# Reshaping an Antibody Interface on a Vibrio Phage Protein

The site poses a mixed chemical problem. Its surface is almost entirely helical, with large aromatic and greasy side chains exposed between lysines, an arginine and a few acids. A binder has to cover the greasy part without leaving the charged groups unanswered.

The target is a phage protein from Vibrio, possibly one domain of it. The binder is an antibody Fv, with a heavy chain (HC) and a light chain (LC).

Target sequence: MFEYIYEGTRHTDTSTDYMSKLGMTDEAIESILQQRDFELSRNYQLRSDAYKRESDPLYIEWQFELESGNSASDDYKKKWMDKVVEIKTRYPLPDGSA

Starting binder: VH: QVQLVQSGAEVKKPGSSVKVSCKASGYTLTSYLTHWVRQAPGQGLEWIGYIEASFKFTEYNQKFKDKATITADESTNTAYMELSSLRSEDTAVYYCARIRLFRFYWGQGTLVTVSS VL: DIQMTQSPSTLSASVGDRVTITCSASSSVSLLHWYQQKPGKAPKLLIYTTTNLESGVPARFSGSGSGTEFTLTISSLQPDDFATYYCHQGYHLLSTFGQGTKVEVK

Predicted structure:
Amino acid sequence: MFEYIYEGTRHTDTSTDYMSKLGMTDEAIESILQQRDFELSRNYQLRSDAYKRESDPLYIEWQFELESGNSASDDYKKKWMDKVVEIKTRYPLPDGSA
Amino acid sequence: QVQLVQSGAEVKKPGSSVKVSCKASGYTLTSYLTHWVRQAPGQGLEWIGYIEASFKFTEYNQKFKDKATITADESTNTAYMELSSLRSEDTAVYYCARIRLFRFYWGQGTLVTVSS
Amino acid sequence: DIQMTQSPSTLSASVGDRVTITCSASSSVSLLHWYQQKPGKAPKLLIYTTTNLESGVPARFSGSGSGTEFTLTISSLQPDDFATYYCHQGYHLLSTFGQGTKVEVK
């Protein structure tokens, strides 16, 4: 979740109406929006790196168990999917996709 | 016999959309991820994204996230990819593929031509 | 994403030549595959997991490498081998392909 500090207080609402009511100038609002867009755009790469380190090994484990005929292979699929969801939550994308 | 059979070639006008189908035979779609790859004329292979069909879980190449929507229908064992707001640059052969034992097994491809 | 860079982009060769194609990854990969593609056809798997020859692929094809550097070799080029070749990293599910190497008649 994107956060910013204004006058010592943490905020997460980036609507223009909200920031204007806080007393922010148009220049300050634009600066916050630019920072938000940069940080969320960076999240695409952080997501990819986290998939490589954390979820892809679980995907491989699921596929190995499936091909080995393990009747519990769906438990491994769930472990992989749960990790991907956690990574998506950790690094949200600009369109709010979780 | 395991195979992926795709829908036929399409000719579309700019601004329209197209939905390409990919029917799996000889295996259950939920057992493997289904990937989509495109190849523009004279160009290389570009990965678009994948779907896990039981939970409808998708991932996309960032380049295509606003262009492609990948879906699946378990009851017909078929995956789909819809391309929106078509432009001439979207002219390409679109492949579906499944990964088994770390390698792609491809459908026959679907040519989508976007022209005025 | 893991970027895959092939070299050369185009290679002119004659029947009987030894052909070598390289693939470089932006970070370490453990599962690298090679595909052959002829015009109007879907890609065909040649080599999976760096060194393993797919069933029905002639023994003149071989693969090697590890980490970030990988090689496809055709020991004695045959007329059927004029095609485009792609490397593919399949470990990271955000799949990526090399840009391709076209092997064409000299």

Numbering is sequential along each chain, not an antibody scheme. Nobody has measured binding here: structures and outcomes alike are computed by a predictive model.

## The starting interface

In the starting model, HC Leu33, Tyr50 and Phe57 cover target Trp80 and its neighbors, while HC Glu52 forms a salt bridge with target Lys77. CDR-H3 reaches target Ile60 and Glu67. On the light chain, Tyr91, His92, Leu93 and Leu94 line target residues from Ser48 to Trp80. This binder is the first template, the design each step is compared with.

## CDR-H1 and the start of CDR-H2

Step 1 is HC Y32N/Y50K. Tagged with this pair, the binder is predicted to bind the target less readily. In the template, HC Tyr32 lies against target Gln63 and Leu66 and hydrogen-bonds to Glu67, while HC Tyr50 lies against Trp80. Neither new side chain is placed with confidence. Swapping a ring for a charged lysine beside Trp80 plausibly costs something, but the pair can't be separated. The template stays.

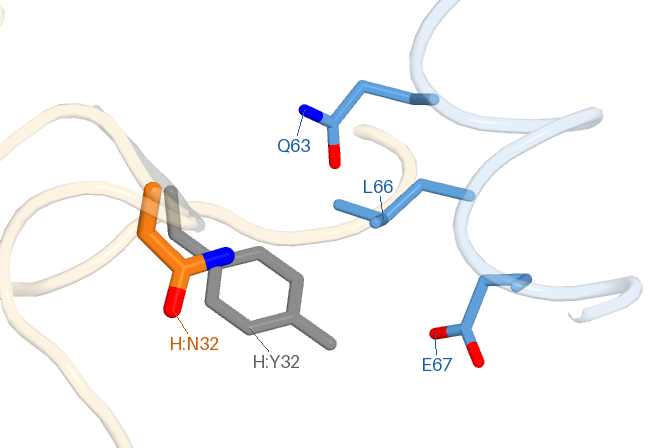
Close-up of HC Y32N with target Gln63, Leu66 and Glu67; the old side chain is gray, the new one orange and the target's residues blue. Throughout, dashed lines are the polar contacts of just the one model drawn; the description keeps to bonds found in a majority of the models.

Step 2 is HC E52G/LC L93I, which may render the binder far less potent than the template, by prediction. HC Glu52 pairs with target Lys77 and touches Trp80 and Met81; LC Leu93 sits on Tyr59 and Trp80. The model settles on no reliable position for either replacement. Glycine has no side chain to answer the lysine, a likely part of the loss, though the light-chain change may contribute. The template is kept.

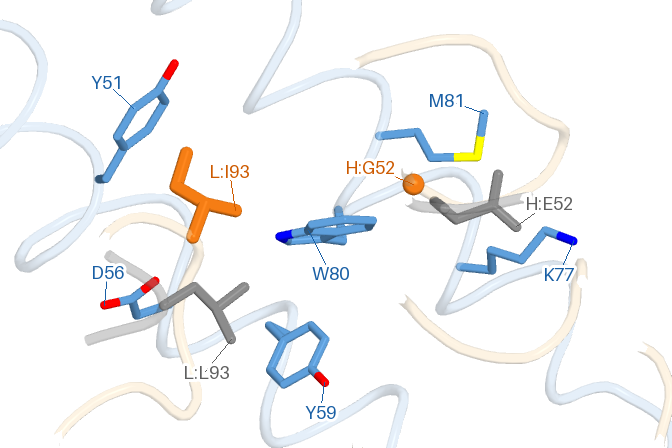
Close-up of LC L93I and HC E52G with target Tyr51, Asp56, Tyr59, Lys77, Trp80 and Met81.

Step 3, HC E52D/LC L94V, applied to this binder, yields a much looser predicted binder of the target. Aspartate keeps the negative charge of HC Glu52 but is shorter, so it may answer target Lys77 less well. LC Leu94, which lies against target Ser48 and Tyr51, becomes the smaller valine. Again the new side chains are modelled too uncertainly to read their contacts, and the two effects stay tangled. The template doesn't change.

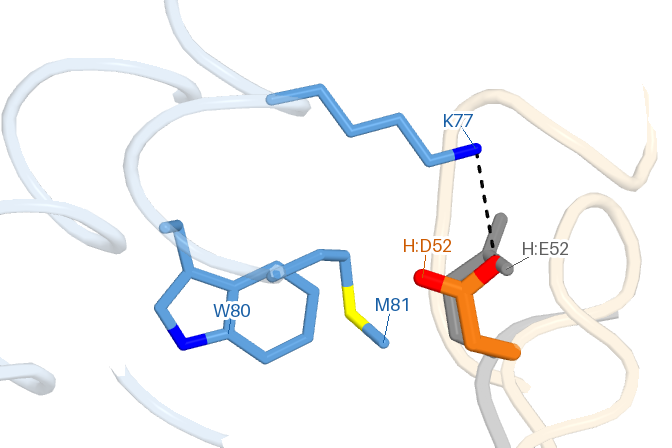
Close-up of HC E52D with target Lys77, Trp80 and Met81.

## The tip of CDR-H2 and CDR-H3

Step 4 is HC F55Y/R100G. On the matter of this pair, predicted binding improves. HC Tyr55 rests on target Met81 just as Phe55 did. HC Arg100 gives up a salt bridge with target Glu67, and Gly100 only grazes Gln63 and Glu67. Nearby, HC Phe102 leaves Ile60 for Phe64 and Glu67, while LC His92 loses its contacts with Ser48. The small glycine may give Phe102 room to move, but the contacts don't prove it. Both changes enter the template.

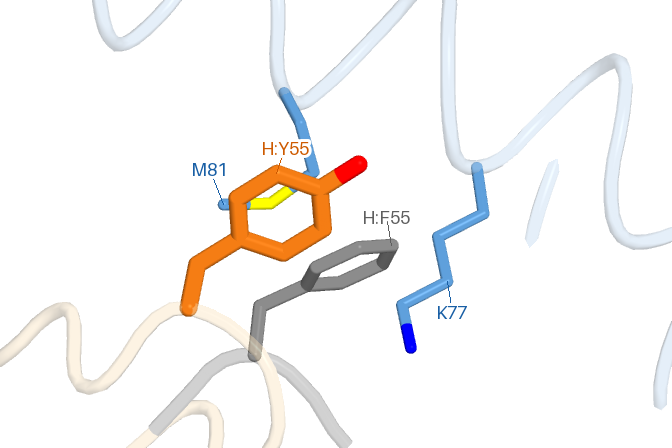
Close-up of HC F55Y with target Lys77 and Met81.

Step 5, HC S31K/E52N/L101F, strongly weakens predicted binding to the target. HC Lys31 grazes target Trp62 and Leu66, as Ser31 did. HC Phe101 keeps every contact of Leu101: Ile60, Gln63, Phe64 and a hydrogen bond from its backbone to Glu67. The clearest difference is at HC position 52, where neutral asparagine loses the salt bridge with target Lys77 and only brushes Trp80 and Met81. LC Leu93 also leaves Trp80. The lost charge pairing is a reasonable suspect, not an isolated cause. The template from step 4 remains.

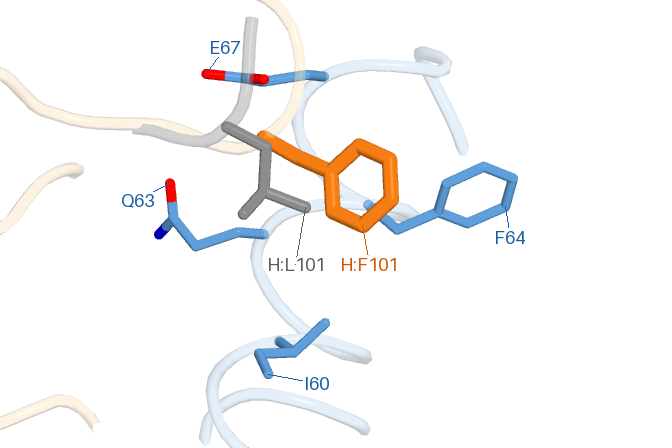
Close-up of HC L101F with target Ile60, Gln63, Phe64 and Glu67.

Step 6 is HC E52A/G100E. Should the binder carry it, its predicted affinity for the target will fall. HC Ala52 rests on target Trp80 and Met81 but can't pair with Lys77. HC Glu100 gains a hydrogen bond and close contact with Tyr59, where Gly100 had only grazed Gln63 and Glu67. HC Tyr60 and LC Ser27 gain hydrogen bonds to target Tyr44 and Lys52, while HC Leu33 leaves Trp62. The new contacts apparently don't repay what is lost, perhaps because Lys77 is left without its acid. The template stands.

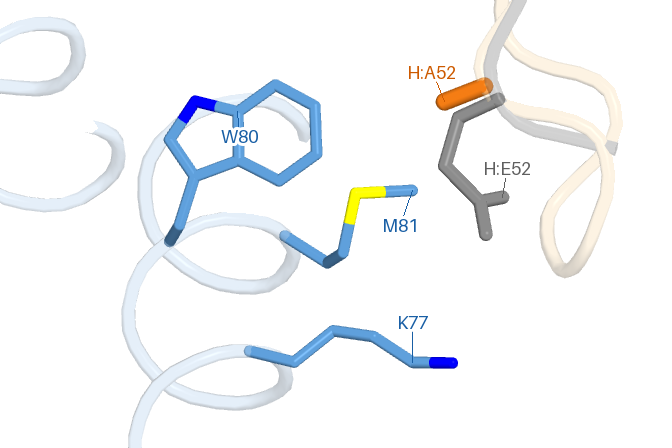
Close-up of HC E52A with target Lys77, Trp80 and Met81.

## CDR-H2 facing the lysines

Step 7 is HC S54Q/I99L. Tagged with this pair, the binder is predicted to bind the target more readily. HC Gln54 keeps the hydrogen bond that Ser54 makes to target Lys77. HC Leu99 grazes Tyr59, whereas Ile99 also grazed Gln63. Elsewhere, HC Phe57 now touches Lys88, and LC His92 hydrogen-bonds to Ser48. The contacts at the changed positions hardly differ, so they don't explain the gain. Both changes join the template.

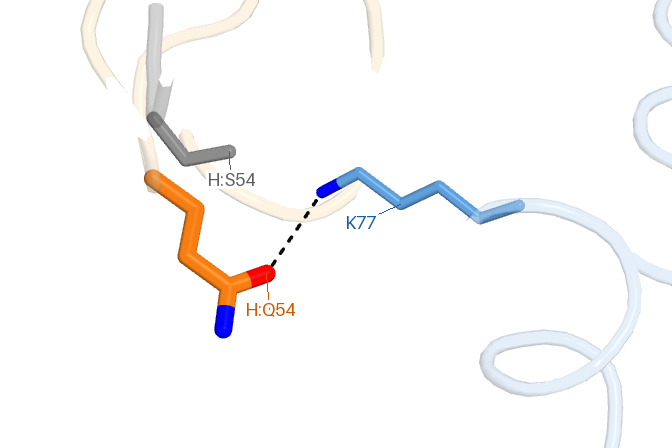
Close-up of HC S54Q with target Lys77.

Step 8, HC K56D/F57D/LC L93I, may render the binder more potent than the template, by prediction. HC position 56 has no steady target contact before or after. HC Phe57 covers target Trp80, Met81, Val84 and Lys88; Asp57 keeps only Met81 but forms a salt bridge with Lys88. LC Ile93 stays on Tyr59 and Trp80, adds Tyr51, and hydrogen-bonds through its backbone to target Asp56. HC Tyr55 now touches Lys77, HC Glu59 pairs with Arg47, and LC Asp1 hydrogen-bonds to Tyr44, though LC Leu31 leaves Ile60. Placing an acid opposite a lysine is a plausible contributor; no single change can claim the result. All three are carried forward.

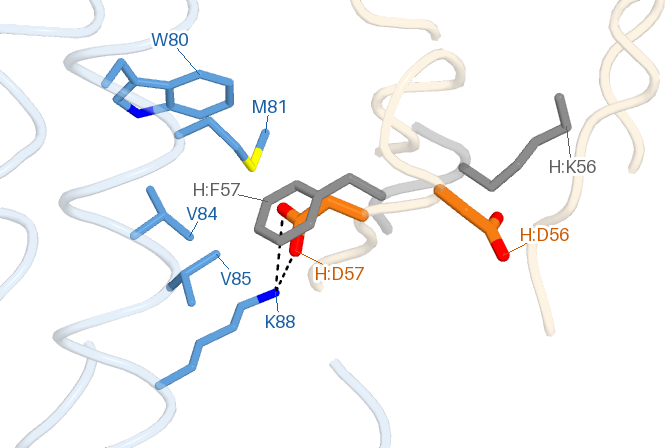
Close-up of HC F57D and K56D with target Trp80, Met81, Val84, Val85 and Lys88.

## CDR-H1 beside CDR-H3

Step 9, HC Y32F/T58N, applied to this binder, yields a predicted binder about equivalent to the template. In the current template, HC Tyr32 touches only target Leu66, and Phe32 does the same. HC Asn58 keeps the hydrogen bond that Thr58 makes from its backbone to Lys88. With the main contacts preserved, a level result is unsurprising. The pair isn't adopted.

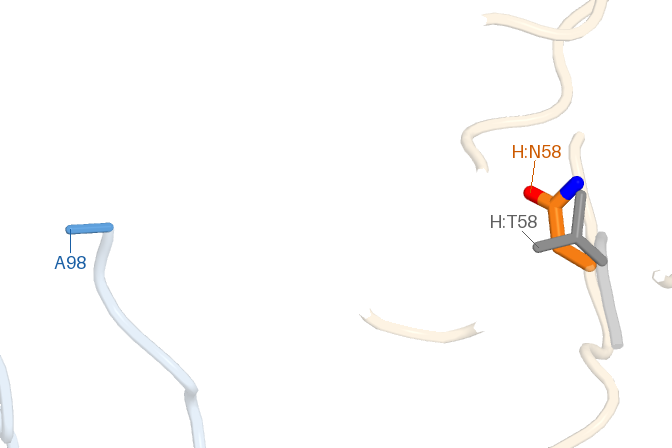
Close-up of HC T58N with target Ala98.

Step 10 is HC S31A/Y32E/F102G. On the matter of this trio, predicted binding suffers. HC Ala31 grazes target Trp62 and Leu66 as before, and HC Glu32 only skims Gln63 and Leu66. HC Phe102 lies against Phe64 and Glu67, with a backbone hydrogen bond to Glu67; Gly102 has no steady contact. HC Leu33 leaves Tyr59, HC Tyr50 leaves Trp80, and HC Leu101 loses its hydrogen bond to Glu67. Removing a large aromatic side chain from beside Phe64 probably hurts, but Glu32 may share the blame. The template is unchanged.

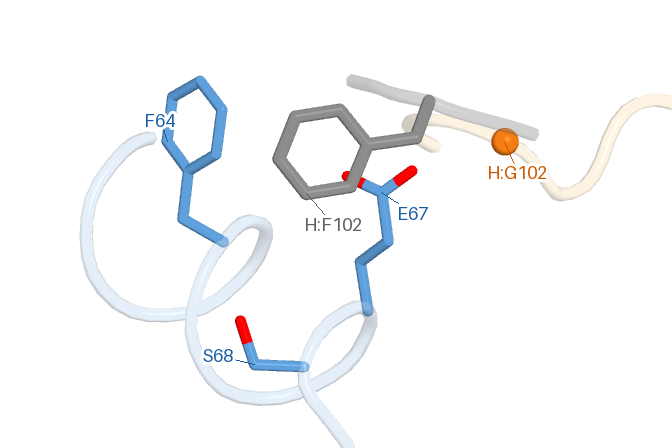
Close-up of HC F102G with target Phe64, Glu67 and Ser68.

Step 11, HC S31K/Y32L/F102I, weakens predicted binding to the target. HC Lys31 still only skims the surface, at Trp62, Gln63 and Leu66, and HC Leu32 finds no steady contact. HC Ile102 touches Glu67 but loses both Phe64 and the backbone hydrogen bond. HC Gln54 gains contact with Lys77. Isoleucine is greasy but not aromatic, so it may be a poorer partner for Phe64. The step 8 template remains.

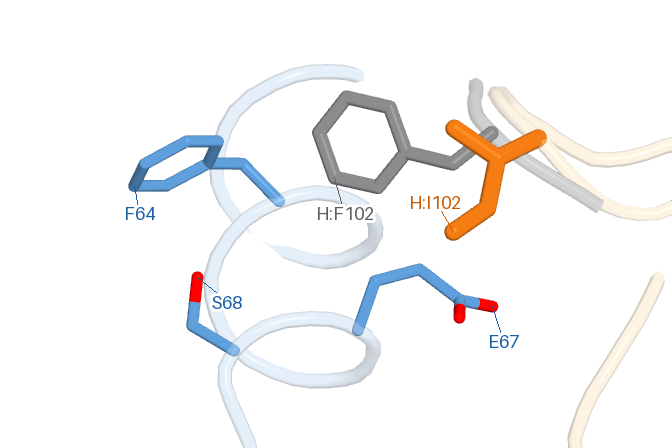
Close-up of HC F102I with target Phe64, Glu67 and Ser68.

## The crown of CDR-H3

Step 12 is HC G100E/L101P. Should the binder carry it, its predicted affinity for the target will fall. HC Glu100 now lies against target Gln63. HC Leu101 had covered Ile60, Gln63 and Phe64 and hydrogen-bonded through its backbone to Glu67; Pro101 touches Tyr59 and Gln63 instead. HC Phe102 gains Gln63 but loses its own backbone hydrogen bond to Glu67. On the light chain, Leu94 gains Tyr51 while Asp1 loses Tyr44. The smaller proline perhaps covers the greasy patch less fully. The template holds.

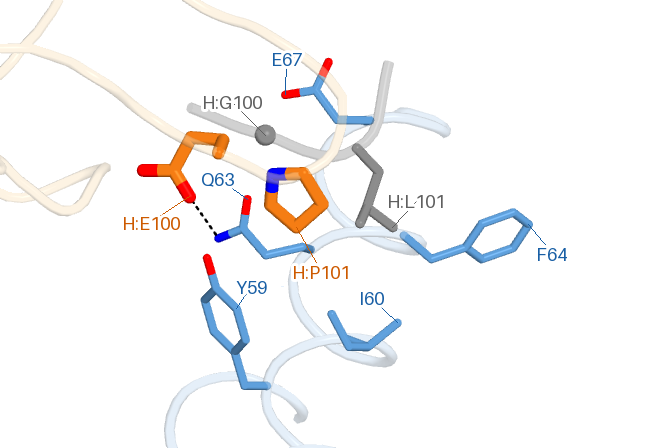
Close-up of HC L101P and G100E with target Tyr59, Ile60, Gln63, Phe64 and Glu67.

Step 13 is HC D57W/L101Q. Tagged with this pair, the binder is predicted to bind the target less readily. HC Trp57 spreads over target Trp80, Met81 and Val84 but gives up the salt bridge of Asp57 with Lys88. HC Gln101 meets only Gln63, including through a backbone hydrogen bond, and leaves Ile60 and Phe64. HC Lys65 gains a salt bridge with Asp95, while HC Leu33, Tyr55 and Thr58 lose contacts with Tyr59, Lys77 and Lys88. A lost charge pair and a polar side chain at a greasy patch are both plausible costs. The template stays.

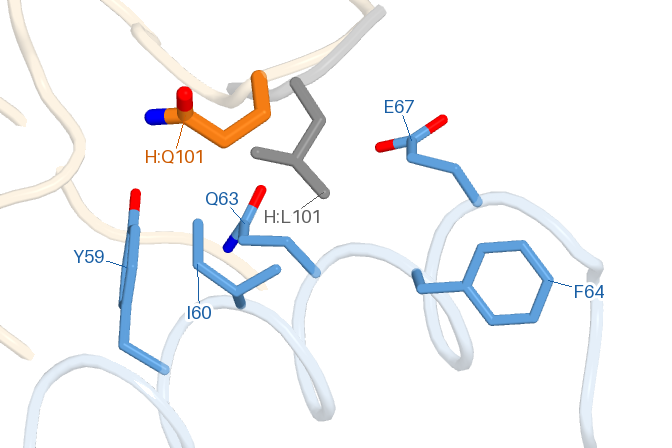
Close-up of HC L101Q with target Tyr59, Ile60, Gln63, Phe64 and Glu67.

## Outer CDR-H2 and the CDR-H1 edge

Step 14, HC Y55W/D57Y/LC Y91F, may render the binder less potent than the template, by prediction. HC Trp55 keeps target Met81 but loses Lys77. HC Tyr57 touches Met81, Val84, Val85 and Lys88, without the salt bridge. LC Phe91 keeps Ile60 and adds target Asp56. Elsewhere, HC Glu59 loses its pairing with Arg47, and LC Ile93 leaves Tyr59. Wider aromatic cover may not make up for the missing acid at HC position 57. The template is retained.

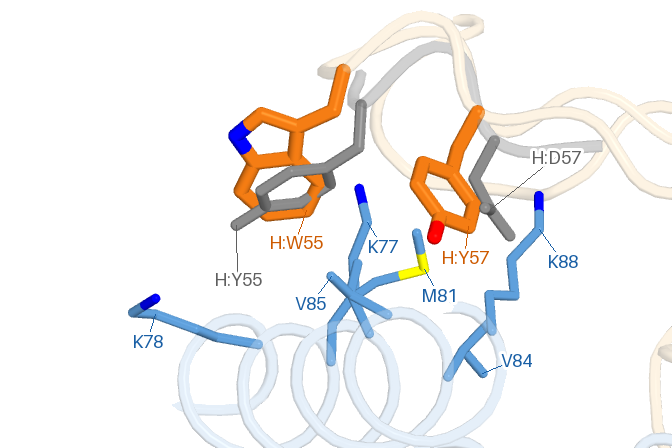
Close-up of HC D57Y and Y55W with target Lys77, Lys78, Met81, Val84, Val85 and Lys88.

Step 15, HC Y32T/R103N, applied to this binder, yields a predicted binder about equivalent to the template. HC Thr32 trades contact with target Leu66 for a hydrogen bond to Gln63. The side chain of HC Arg103 hydrogen-bonds to the backbone of Glu67; Asn103 only grazes that residue. HC Glu52, LC Leu31 and LC Tyr91 gain contacts with Trp80, Ile60 and Asp56, while HC Tyr55 loses Lys77. These small gains and losses may simply balance. The template is not replaced.

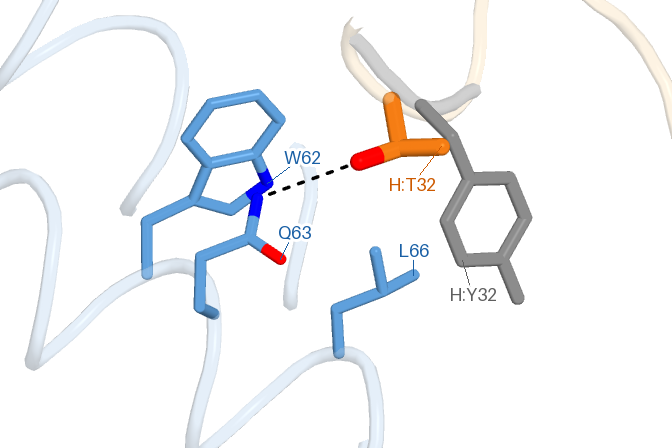
Close-up of HC Y32T with target Trp62, Gln63 and Leu66.

## The best design

The template from step 8 is the overall best, predicted to bind far better than the starting binder. It carries HC S54Q/F55Y/K56D/F57D/I99L/R100G and LC L93I.

Final binder: VH: QVQLVQSGAEVKKPGSSVKVSCKASGYTLTSYLTHWVRQAPGQGLEWIGYIEAQYDDTEYNQKFKDKATITADESTNTAYMELSSLRSEDTAVYYCARLGLFRFYWGQGTLVTVSS VL: DIQMTQSPSTLSASVGDRVTITCSASSSVSLLHWYQQKPGKAPKLLIYTTTNLESGVPARFSGSGSGTEFTLTISSLQPDDFATYYCHQGYHILSTFGQGTKVEVK

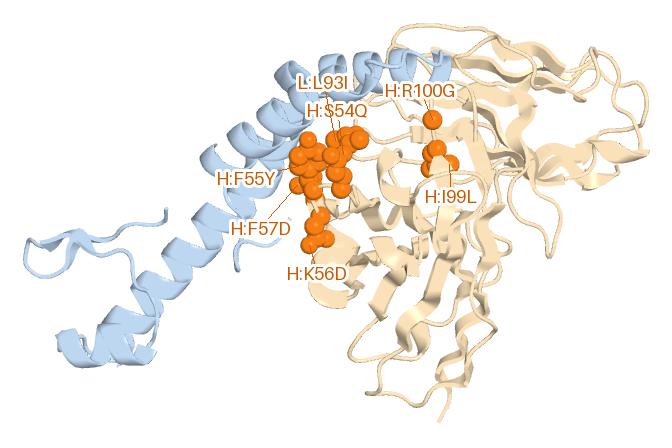
The whole final complex, with the target pale blue, the binder pale orange and the side chains that differ from the start shown as orange spheres.

## What this target wants from a binder

The predictions most consistently favor glutamate at HC position 52, facing target Lys77. Glycine, aspartate, asparagine and alanine all appear in losing combinations, so both charge and length seem to matter, though each had company. At HC position 57, they favor aspartate opposite Lys88; phenylalanine, tryptophan and tyrosine offer more greasy contact but no charge pair.

CDR-H3 should present a greasy side chain at position 101 and an aromatic one at 102, toward Ile60, Phe64 and Glu67. Proline and glutamine at 101, and glycine and isoleucine at 102, occur only in weaker combinations. Phenylalanine at 101 keeps the contacts but was never tried without a change at Glu52. Glycine suits position 100 in the best design, and glutamate there falls short twice, always alongside another change.

HC Tyr50 and LC Ile93 help cover Trp80, and tyrosine at HC position 55 reaches Met81 and Lys77. The evidence for isoleucine at LC 93 is mixed, since it appears in both a losing and a winning combination. HC position 32 looks more forgiving: phenylalanine and threonine hold level, while asparagine, glutamate and leucine are seen only among losing combinations.

Overall, the predictions favor acids facing the lysines and greasy or aromatic side chains over the helical patch. They advise against giving up either for the other without checking what is lost.